The target was a PadR family transcriptional regulator from Saliphagus.

Target sequence: MADLTGFQRDLLFVLSGMGTPSGSELMSEVEQSQDRPVLHGRLYSNLDELVEAGYIEKGELDGRTNYYALTDEGYEKLRARHEWEQEHLEARPAADAE

Starting antibody Fv: VH: QVQLQESGPGLVAPSQSLSITCTVSGFSLTQNHVNWVRQPPGKGLEWLGMIRSNGRTAYNSALKSRLSISKDNSKSQVFLKMNSLHTDDTARYYCARRFPMALAYWGQGTTLTVSS VL: DIVLTQSPASLSASVGETVTITCRASGNIINILAWYQQKQGKSPQLLVYYASNLADGVPSRFSGSGSGTQYSLKINSLQPEDFGSYYCQHNSSKSVTFGGGTKLEIK

Folding the sequences together gives this model.
Amino acid sequence: MADLTGFQRDLLFVLSGMGTPSGSELMSEVEQSQDRPVLHGRLYSNLDELVEAGYIEKGELDGRTNYYALTDEGYEKLRARHEWEQEHLEARPAADAE
Amino acid sequence: QVQLQESGPGLVAPSQSLSITCTVSGFSLTQNHVNWVRQPPGKGLEWLGMIRSNGRTAYNSALKSRLSISKDNSKSQVFLKMNSLHTDDTARYYCARRFPMALAYWGQGTTLTVSS
Amino acid sequence: DIVLTQSPASLSASVGETVTITCRASGNIINILAWYQQKQGKSPQLLVYYASNLADGVPSRFSGSGSGTQYSLKINSLQPEDFGSYYCQHNSSKSVTFGGGTKLEIK
């Protein structure tokens, strides 16, 4: 089902709301979203894994800045996960008293 | 200044092979992705394939068996090769630098005529 | 693979008019859509990327919009230099697809 770690999935979700951020913009948003510091090495090694898997596109924006962007494939991973989560929550009996 | 320039043979006989070179400047092939796109006369744009900064390639599935894209990072050149040419392959061929989910910088293109 | 259907295929308009070109995707493309202008005999030029971001140097009379499967390029107050062909484009990590094009001609 999911072949991503929880942190990698969080990266995809954060990125899905940002368009085409730089690595530093993405880092700032991830730290803000999780309300804790994130090590540079952890962030970029996981981004590289997601790029290799085809879920994120990385490239040069202008000279020395790279961009990161969610791919169709990355979005489909998130949609599949979201649908799976929704199915399980909706399978919960609506009637806690019933 | 970012520039791309295609060069090719112009005229080729059917069943022969095509080789087109894209020479780039103003950016590094180790940091950028390059795409190939063609346009038959009076027709729309057709994507052929790309080579990523890391050298991995992807191709239009309809043409994949005939296409090969490679590059020489030190010479700033990307190469398109296409085998078993048909008259339908007559088109203007472009190389373009990938930009966030788009193609922002295009060469002028080079025309290939496949004449029987 | 995603198929992009542009409409109309051709359009006639006068200078000063406002026109809208549409691009429909066969599935949700999550704003991964670009618009290009191509004048006769010239290379395509990027107008819009990520559905609504104007590329550098593109006049503000151009705007892109849409979400999901429905996207539009709007050109306010047409100028003489705006006539030509327009293409939408989507890409995945492994492929790029163009719409069939819209030719915008002077009335």

All structures and binding effects here were computed, and experiments might show something different.

The first candidate changed L:isoleucine 29 to tryptophan (H: and L: mark the antibody's heavy and light chains, each numbered sequentially; target residues have no prefix). The isoleucine, in CDR-L1, only grazed Asp72. Predicted binding was essentially unchanged, and the starting design remained the baseline. The tryptophan lay against Tyr75, but H:Pro100 lost contact with Leu61, so gains and losses may have cancelled.

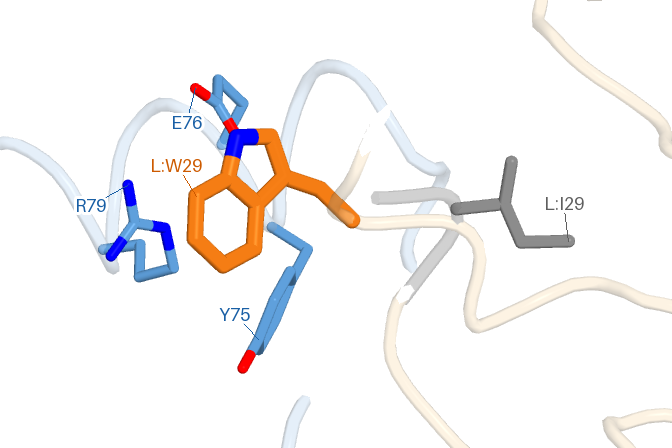
L:isoleucine 29 to tryptophan near Tyr75, Glu76 and Arg79, with the old side chain overlaid in gray, the new one in orange and target residues in blue. Throughout, dashed lines are the polar contacts of just the one model drawn; the text goes by what most predictions agree on, which may be fewer bonds.

The next candidate paired L:isoleucine 30 to leucine with L:tyrosine 50 to leucine. L:Ile30 rested on the helical residue Tyr75, while L:Tyr50, in CDR-L2, touched Gly19. The pair was expected to reduce affinity and was dropped. No reliable bound arrangement emerged. Altered branching at one position or loss of a ring at the other could have disturbed the fit.

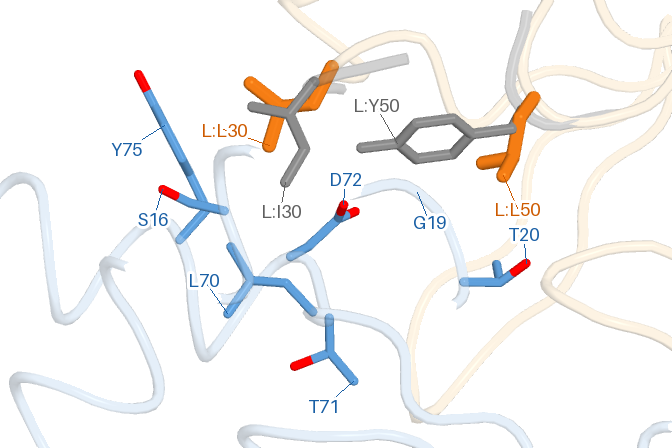
L:isoleucine 30 to leucine and L:tyrosine 50 to leucine, near Gly19, Thr20 and Tyr75.

In CDR-H3, H:phenylalanine 99 to leucine replaced a ring that lay against Leu61 on a target strand. This candidate scored far below the baseline and could not be placed with confidence. Since leucine is also hydrophobic, the site probably depended on the size or flat face of phenylalanine.

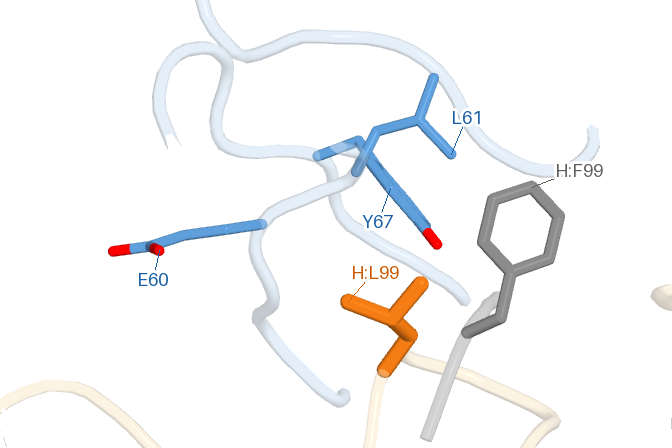
H:phenylalanine 99 to leucine, with Glu60, Leu61 and Tyr67.

One position along, H:proline 100 to leucine altered a residue nestled against Thr20, Leu61 and Tyr67. The substitution was predicted to boost binding and entered the baseline. Leucine retained the Thr20 and Tyr67 contacts, its backbone hydrogen-bonded to Tyr67, and H:Phe99 now reached that ring too. Proline has no amide hydrogen and restricts the backbone, so replacing it plausibly let the loop bond and settle more favorably.

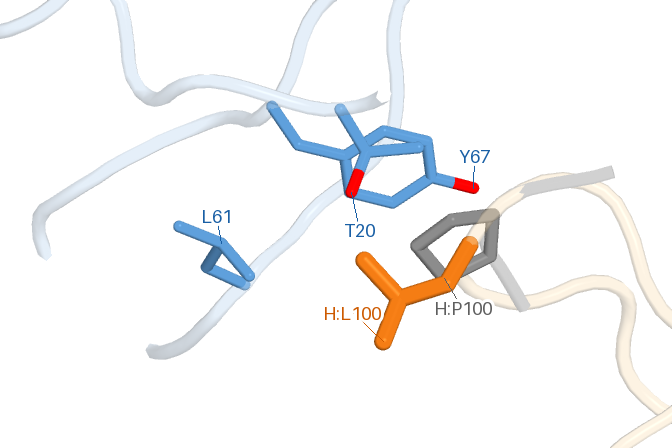
H:proline 100 to leucine, with Thr20, Leu61 and Tyr67.

H:asparagine 32 to tyrosine was then combined with L:isoleucine 29 to threonine. The asparagine, in CDR-H1, hydrogen-bonded to Glu60, whereas the isoleucine hardly met Asp72. Together they were expected to hurt binding severely, and neither was kept. The complex was too uncertain to interpret. Loss of the Glu60 bond seemed the likelier cause, although this pair could not establish it.

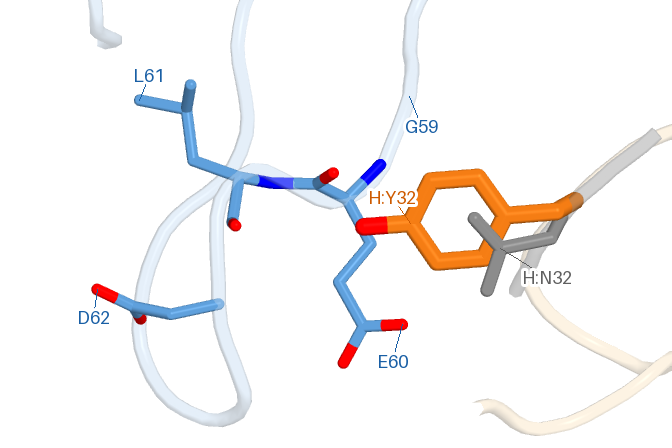
H:asparagine 32 to tyrosine, overlaid on the baseline pose near Glu60, Leu61 and Asp62.

Another candidate carried H:arginine 56 to histidine and L:isoleucine 32 to histidine. The CDR-H2 arginine formed a salt bridge with Glu52, and the isoleucine contacted Thr71. It scored about level with the baseline, which stood. H:His56 made no lasting contact, but L:His32 stayed on Thr71 and hydrogen-bonded to Asp72 and the Leu70 backbone, while L:Lys94 gained a salt bridge to Glu73. New polar contacts on one chain may have offset the loss on the other.

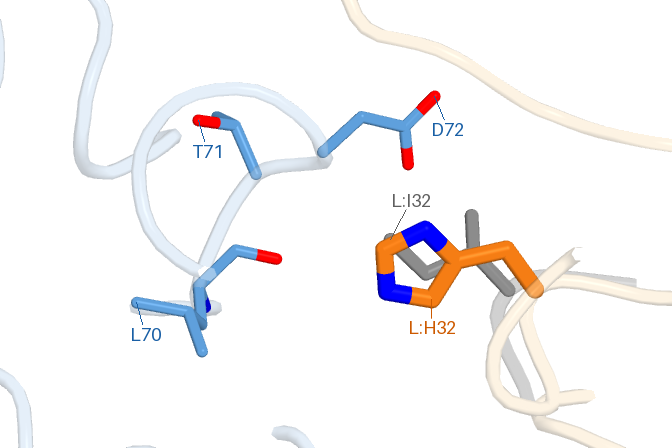
L:isoleucine 32 to histidine, beside Leu70, Thr71 and Asp72.

Next came L:isoleucine 30 to tyrosine, at a position that now touched both Leu70 and Tyr75. Affinity was expected to stay about the same, so the baseline was retained. The tyrosine spread across Asp72, Tyr75 and Glu76 and hydrogen-bonded to Glu76 and Arg79. Polar groups must give up water to bond with each other, which may explain why the extra contacts brought no clear benefit.

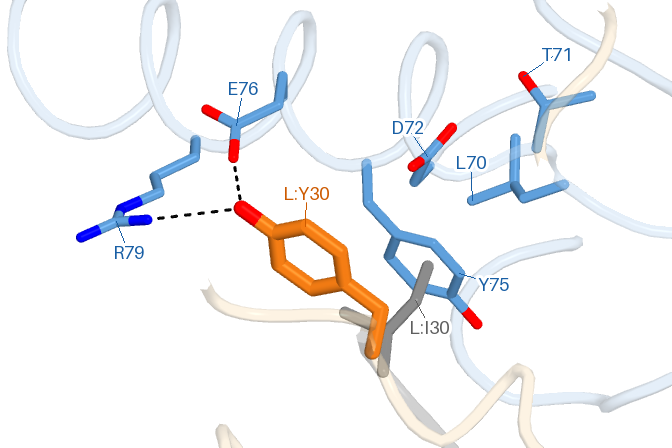
L:isoleucine 30 to tyrosine, with Asp72, Tyr75, Glu76 and Arg79.

H:arginine 98 to asparagine was tried with L:tyrosine 50 to phenylalanine. The CDR-H3 arginine lay along Glu57 and formed a salt bridge with it, and the tyrosine touched Gly19. The combination was predicted to diminish binding sharply and was discarded. It yielded no trustworthy pose. Removing the charge opposite Glu57 was a plausible cause, though the missing tyrosine hydroxyl could also have mattered.

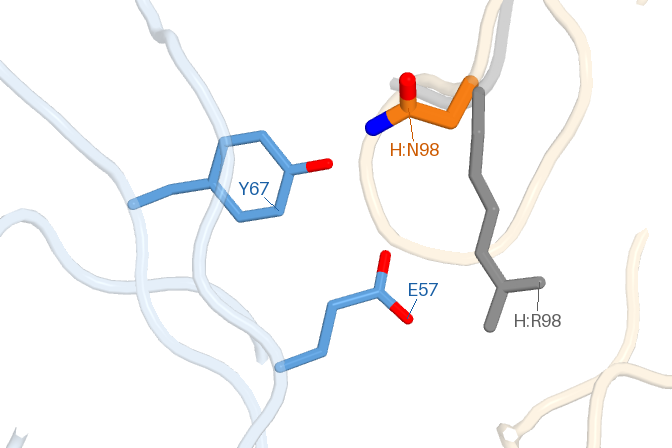
H:arginine 98 to asparagine, overlaid on the baseline pose beside Glu57 and Tyr67.

The following candidate changed H:arginine 98 to tyrosine and H:methionine 101 to lysine. Both original residues contacted Glu57, and the methionine also covered Ala69. It scored below the baseline and was set aside. The tyrosine hydrogen-bonded to Glu57, while the lysine took over the salt bridge and bonded to the Leu70 backbone. However, H:Gln31 lost its packing against Glu60, H:His33 its bond to Lys58, and H:Arg56 its bridge to Glu52. Local repair apparently came at the expense of the neighboring loops.

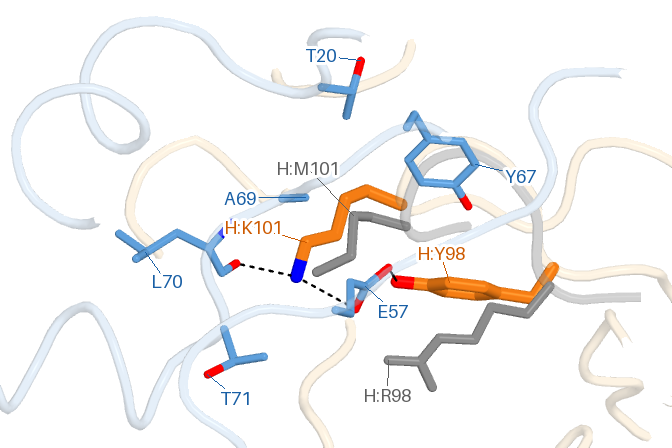
H:arginine 98 to tyrosine and H:methionine 101 to lysine, around Glu57, Ala69 and Leu70.

H:leucine 100 to histidine revisited the residue that leaned on Thr20 and Tyr67 and bonded to the latter through its backbone. This was expected to reduce affinity greatly, so leucine stayed. No convincing binding mode was found. Histidine also has a backbone amide hydrogen, yet fared worse, suggesting that the site preferred an aliphatic side chain, as both leucine and proline provided.

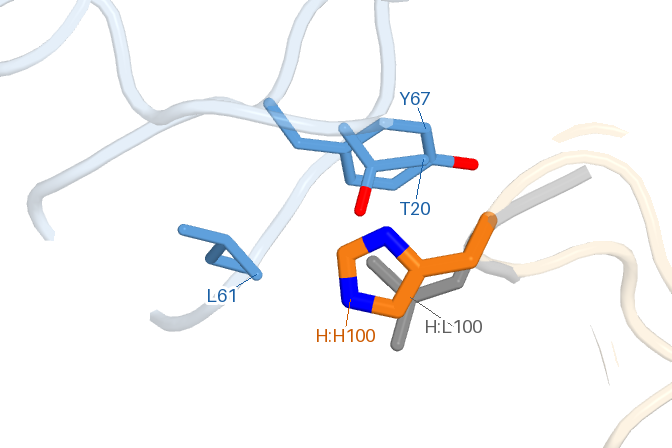
H:leucine 100 to histidine, overlaid on the baseline pose with Thr20, Leu61 and Tyr67.

H:asparagine 32 to tyrosine was then tested alone, again replacing a hydrogen-bond partner of Glu60. The candidate scored far below the baseline, with its position on the target unresolved. This substitution was therefore sufficient for a large predicted loss without the accompanying change at L:Ile29. The ring may have been too bulky for the space.

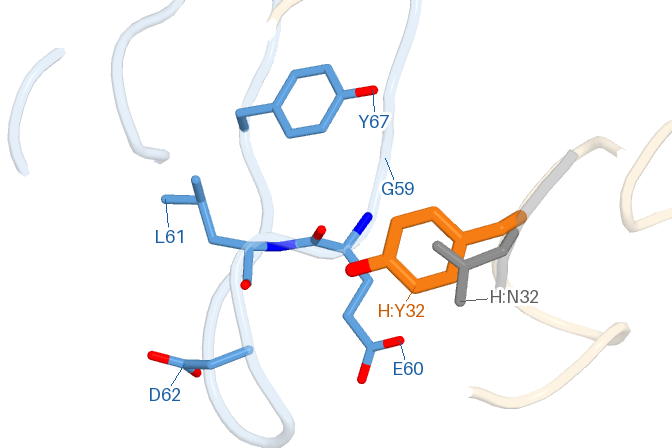
H:asparagine 32 to tyrosine, overlaid on the baseline pose near Gly59, Glu60 and Tyr67.

H:asparagine 32 to glycine removed the same Glu60-binding side chain altogether. It was predicted to diminish binding steeply, and again gave no dependable complex. Crowding could not account for both replacements. More likely, the short amide of asparagine held a hydrogen-bond donor at a suitable distance from Glu60, and it was kept.

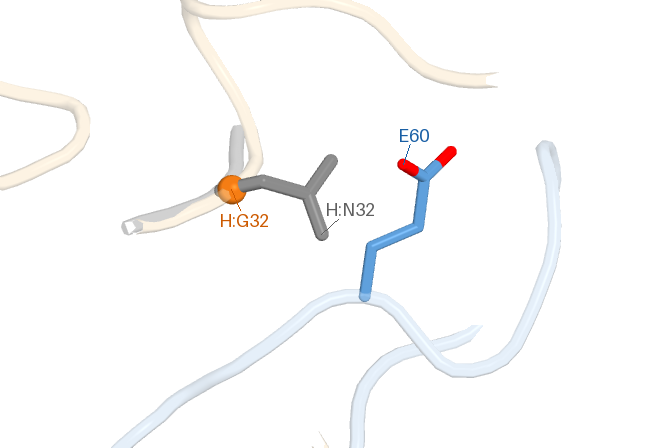
H:asparagine 32 to glycine, overlaid on the baseline pose beside Glu60.

L:isoleucine 30 to tyrosine returned alongside L:lysine 94 to aspartate. The isoleucine sat against Leu70 and Tyr75, and the CDR-L3 lysine only brushed Glu73. This pair was expected to enhance affinity and became the baseline. L:Tyr30 again covered Asp72, Tyr75 and Glu76, hydrogen-bonding to the last. Because tyrosine alone had made little difference, the second substitution appeared to supply the gain, at least in its company. The contacts did not explain why, since L:Asp94 sat near the like charge of Glu73.

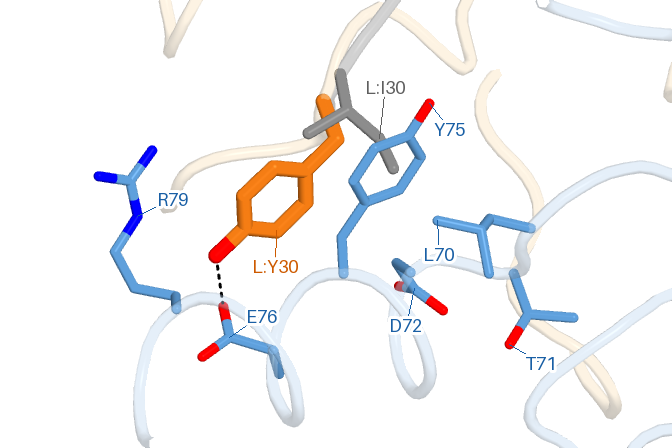
L:isoleucine 30 to tyrosine, alongside Asp72, Tyr75 and Glu76.

H:serine 53 to tyrosine was next paired with L:asparagine 91 to serine. The CDR-H2 serine had no consistent partner, and the CDR-L3 asparagine skimmed Glu57 and Asp72. The candidate scored above the baseline, and both substitutions were carried forward. H:Tyr53 rested on Lys58, L:Ser91 remained marginal, and H:Met101 gained a backbone hydrogen bond to Glu57 and contact with Thr71. The ring may have added useful surface, or the smaller serine may have let CDR-H3 settle closer; their contributions were not separated.

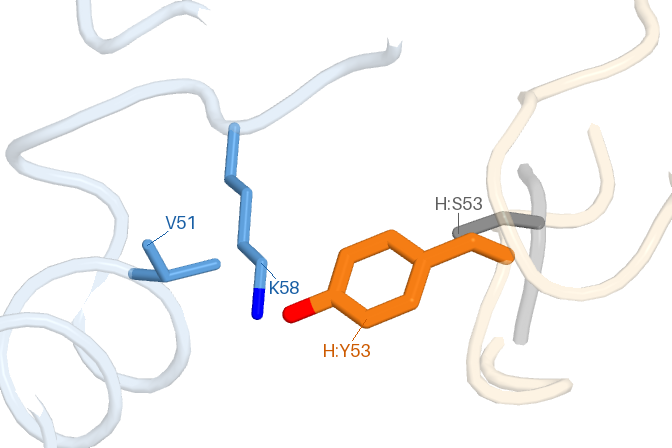
H:serine 53 to tyrosine, near Val51 and Lys58.

A further candidate combined H:glutamine 31 to serine with L:tyrosine 30 to leucine. The glutamine lay against Glu60, their backbones hydrogen-bonded, while the tyrosine spanned Asp72, Tyr75 and Glu76. These changes were expected to hurt binding badly and were rejected. Serine still bonded to Glu60 but lacked the packing and backbone pairing, leucine reached only Tyr75, and H:Met101 lost its recent gains. Reduced coverage at either site could have been responsible.

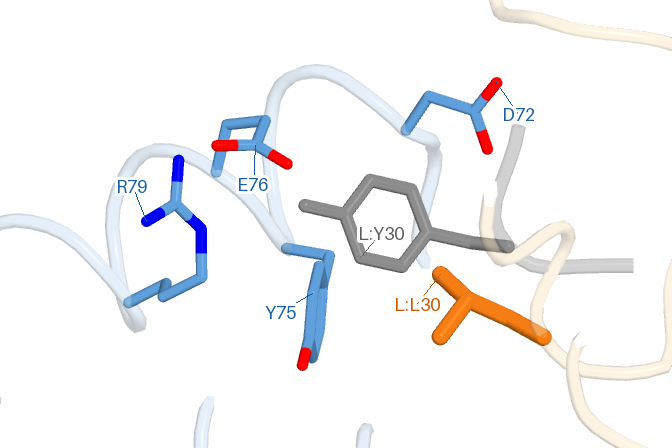
L:tyrosine 30 to leucine, with Asp72, Tyr75, Glu76 and Arg79.

H:phenylalanine 99 to asparagine was joined with H:leucine 100 to histidine. Between them, the original residues covered Thr20, Leu61 and Tyr67. The candidate scored far below the baseline, and its placement was uncertain. Histidine had already been unfavorable alone, so the effect of asparagine was unknown, but the result fitted a preference for nonpolar side chains here.

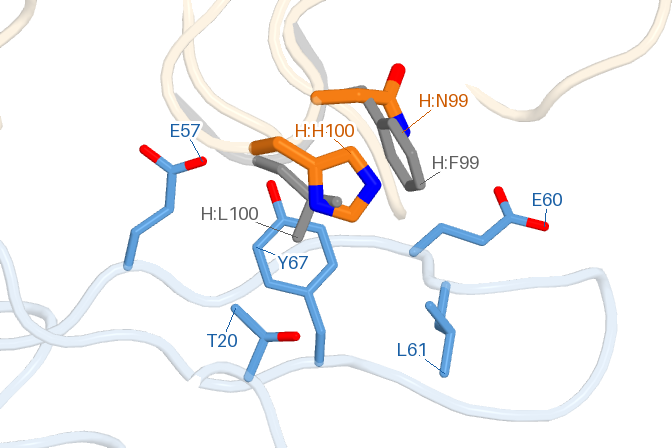
H:phenylalanine 99 to asparagine and H:leucine 100 to histidine, overlaid on the baseline pose near Thr20, Leu61 and Tyr67.

The best design thus carried H:serine 53 to tyrosine, H:proline 100 to leucine, L:isoleucine 30 to tyrosine, L:asparagine 91 to serine and L:lysine 94 to aspartate. It scored far above the start, with a confidently modelled interface.

Final sequence: VH: QVQLQESGPGLVAPSQSLSITCTVSGFSLTQNHVNWVRQPPGKGLEWLGMIRYNGRTAYNSALKSRLSISKDNSKSQVFLKMNSLHTDDTARYYCARRFLMALAYWGQGTTLTVSS VL: DIVLTQSPASLSASVGETVTITCRASGNIYNILAWYQQKQGKSPQLLVYYASNLADGVPSRFSGSGSGTQYSLKINSLQPEDFGSYYCQHSSSDSVTFGGGTKLEIK

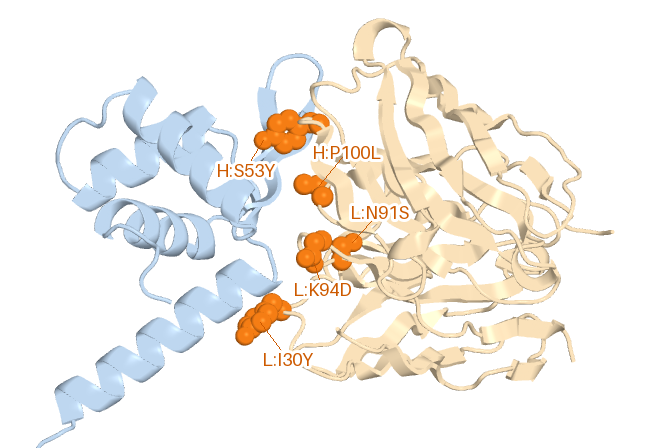
The final complex, with the target in pale blue, the binder in pale orange and the substituted side chains as orange spheres.

Overall, the predictions favored a nonpolar CDR-H3 patch over Thr20, Leu61 and Tyr67, with aromatic H:Phe99 and aliphatic H:Leu100, whose backbone was free to hydrogen-bond. Along the target's strands, they favored the short amide of H:Asn32 at Glu60 and the combination of positive H:Arg98 and hydrophobic H:Met101 at Glu57, supported by H:Gln31 and H:His33. Against the acidic helix, the preferred design used L:Tyr30 and L:Ile32 for packing and L:His90 and L:Ser93 for hydrogen bonds.

Previously marginal positions offered room for predicted gains, though only pairs demonstrated this: H:Tyr53 with L:Ser91, and L:Asp94 with the already engaged position holding L:Tyr30. The predictions disfavored making H:Asn32 much larger or smaller, removing the H:Phe99 ring, placing a polar ring at H:Leu100, and the combinations that removed or moved the charge facing Glu57. They did not reliably reward extra contacts alone.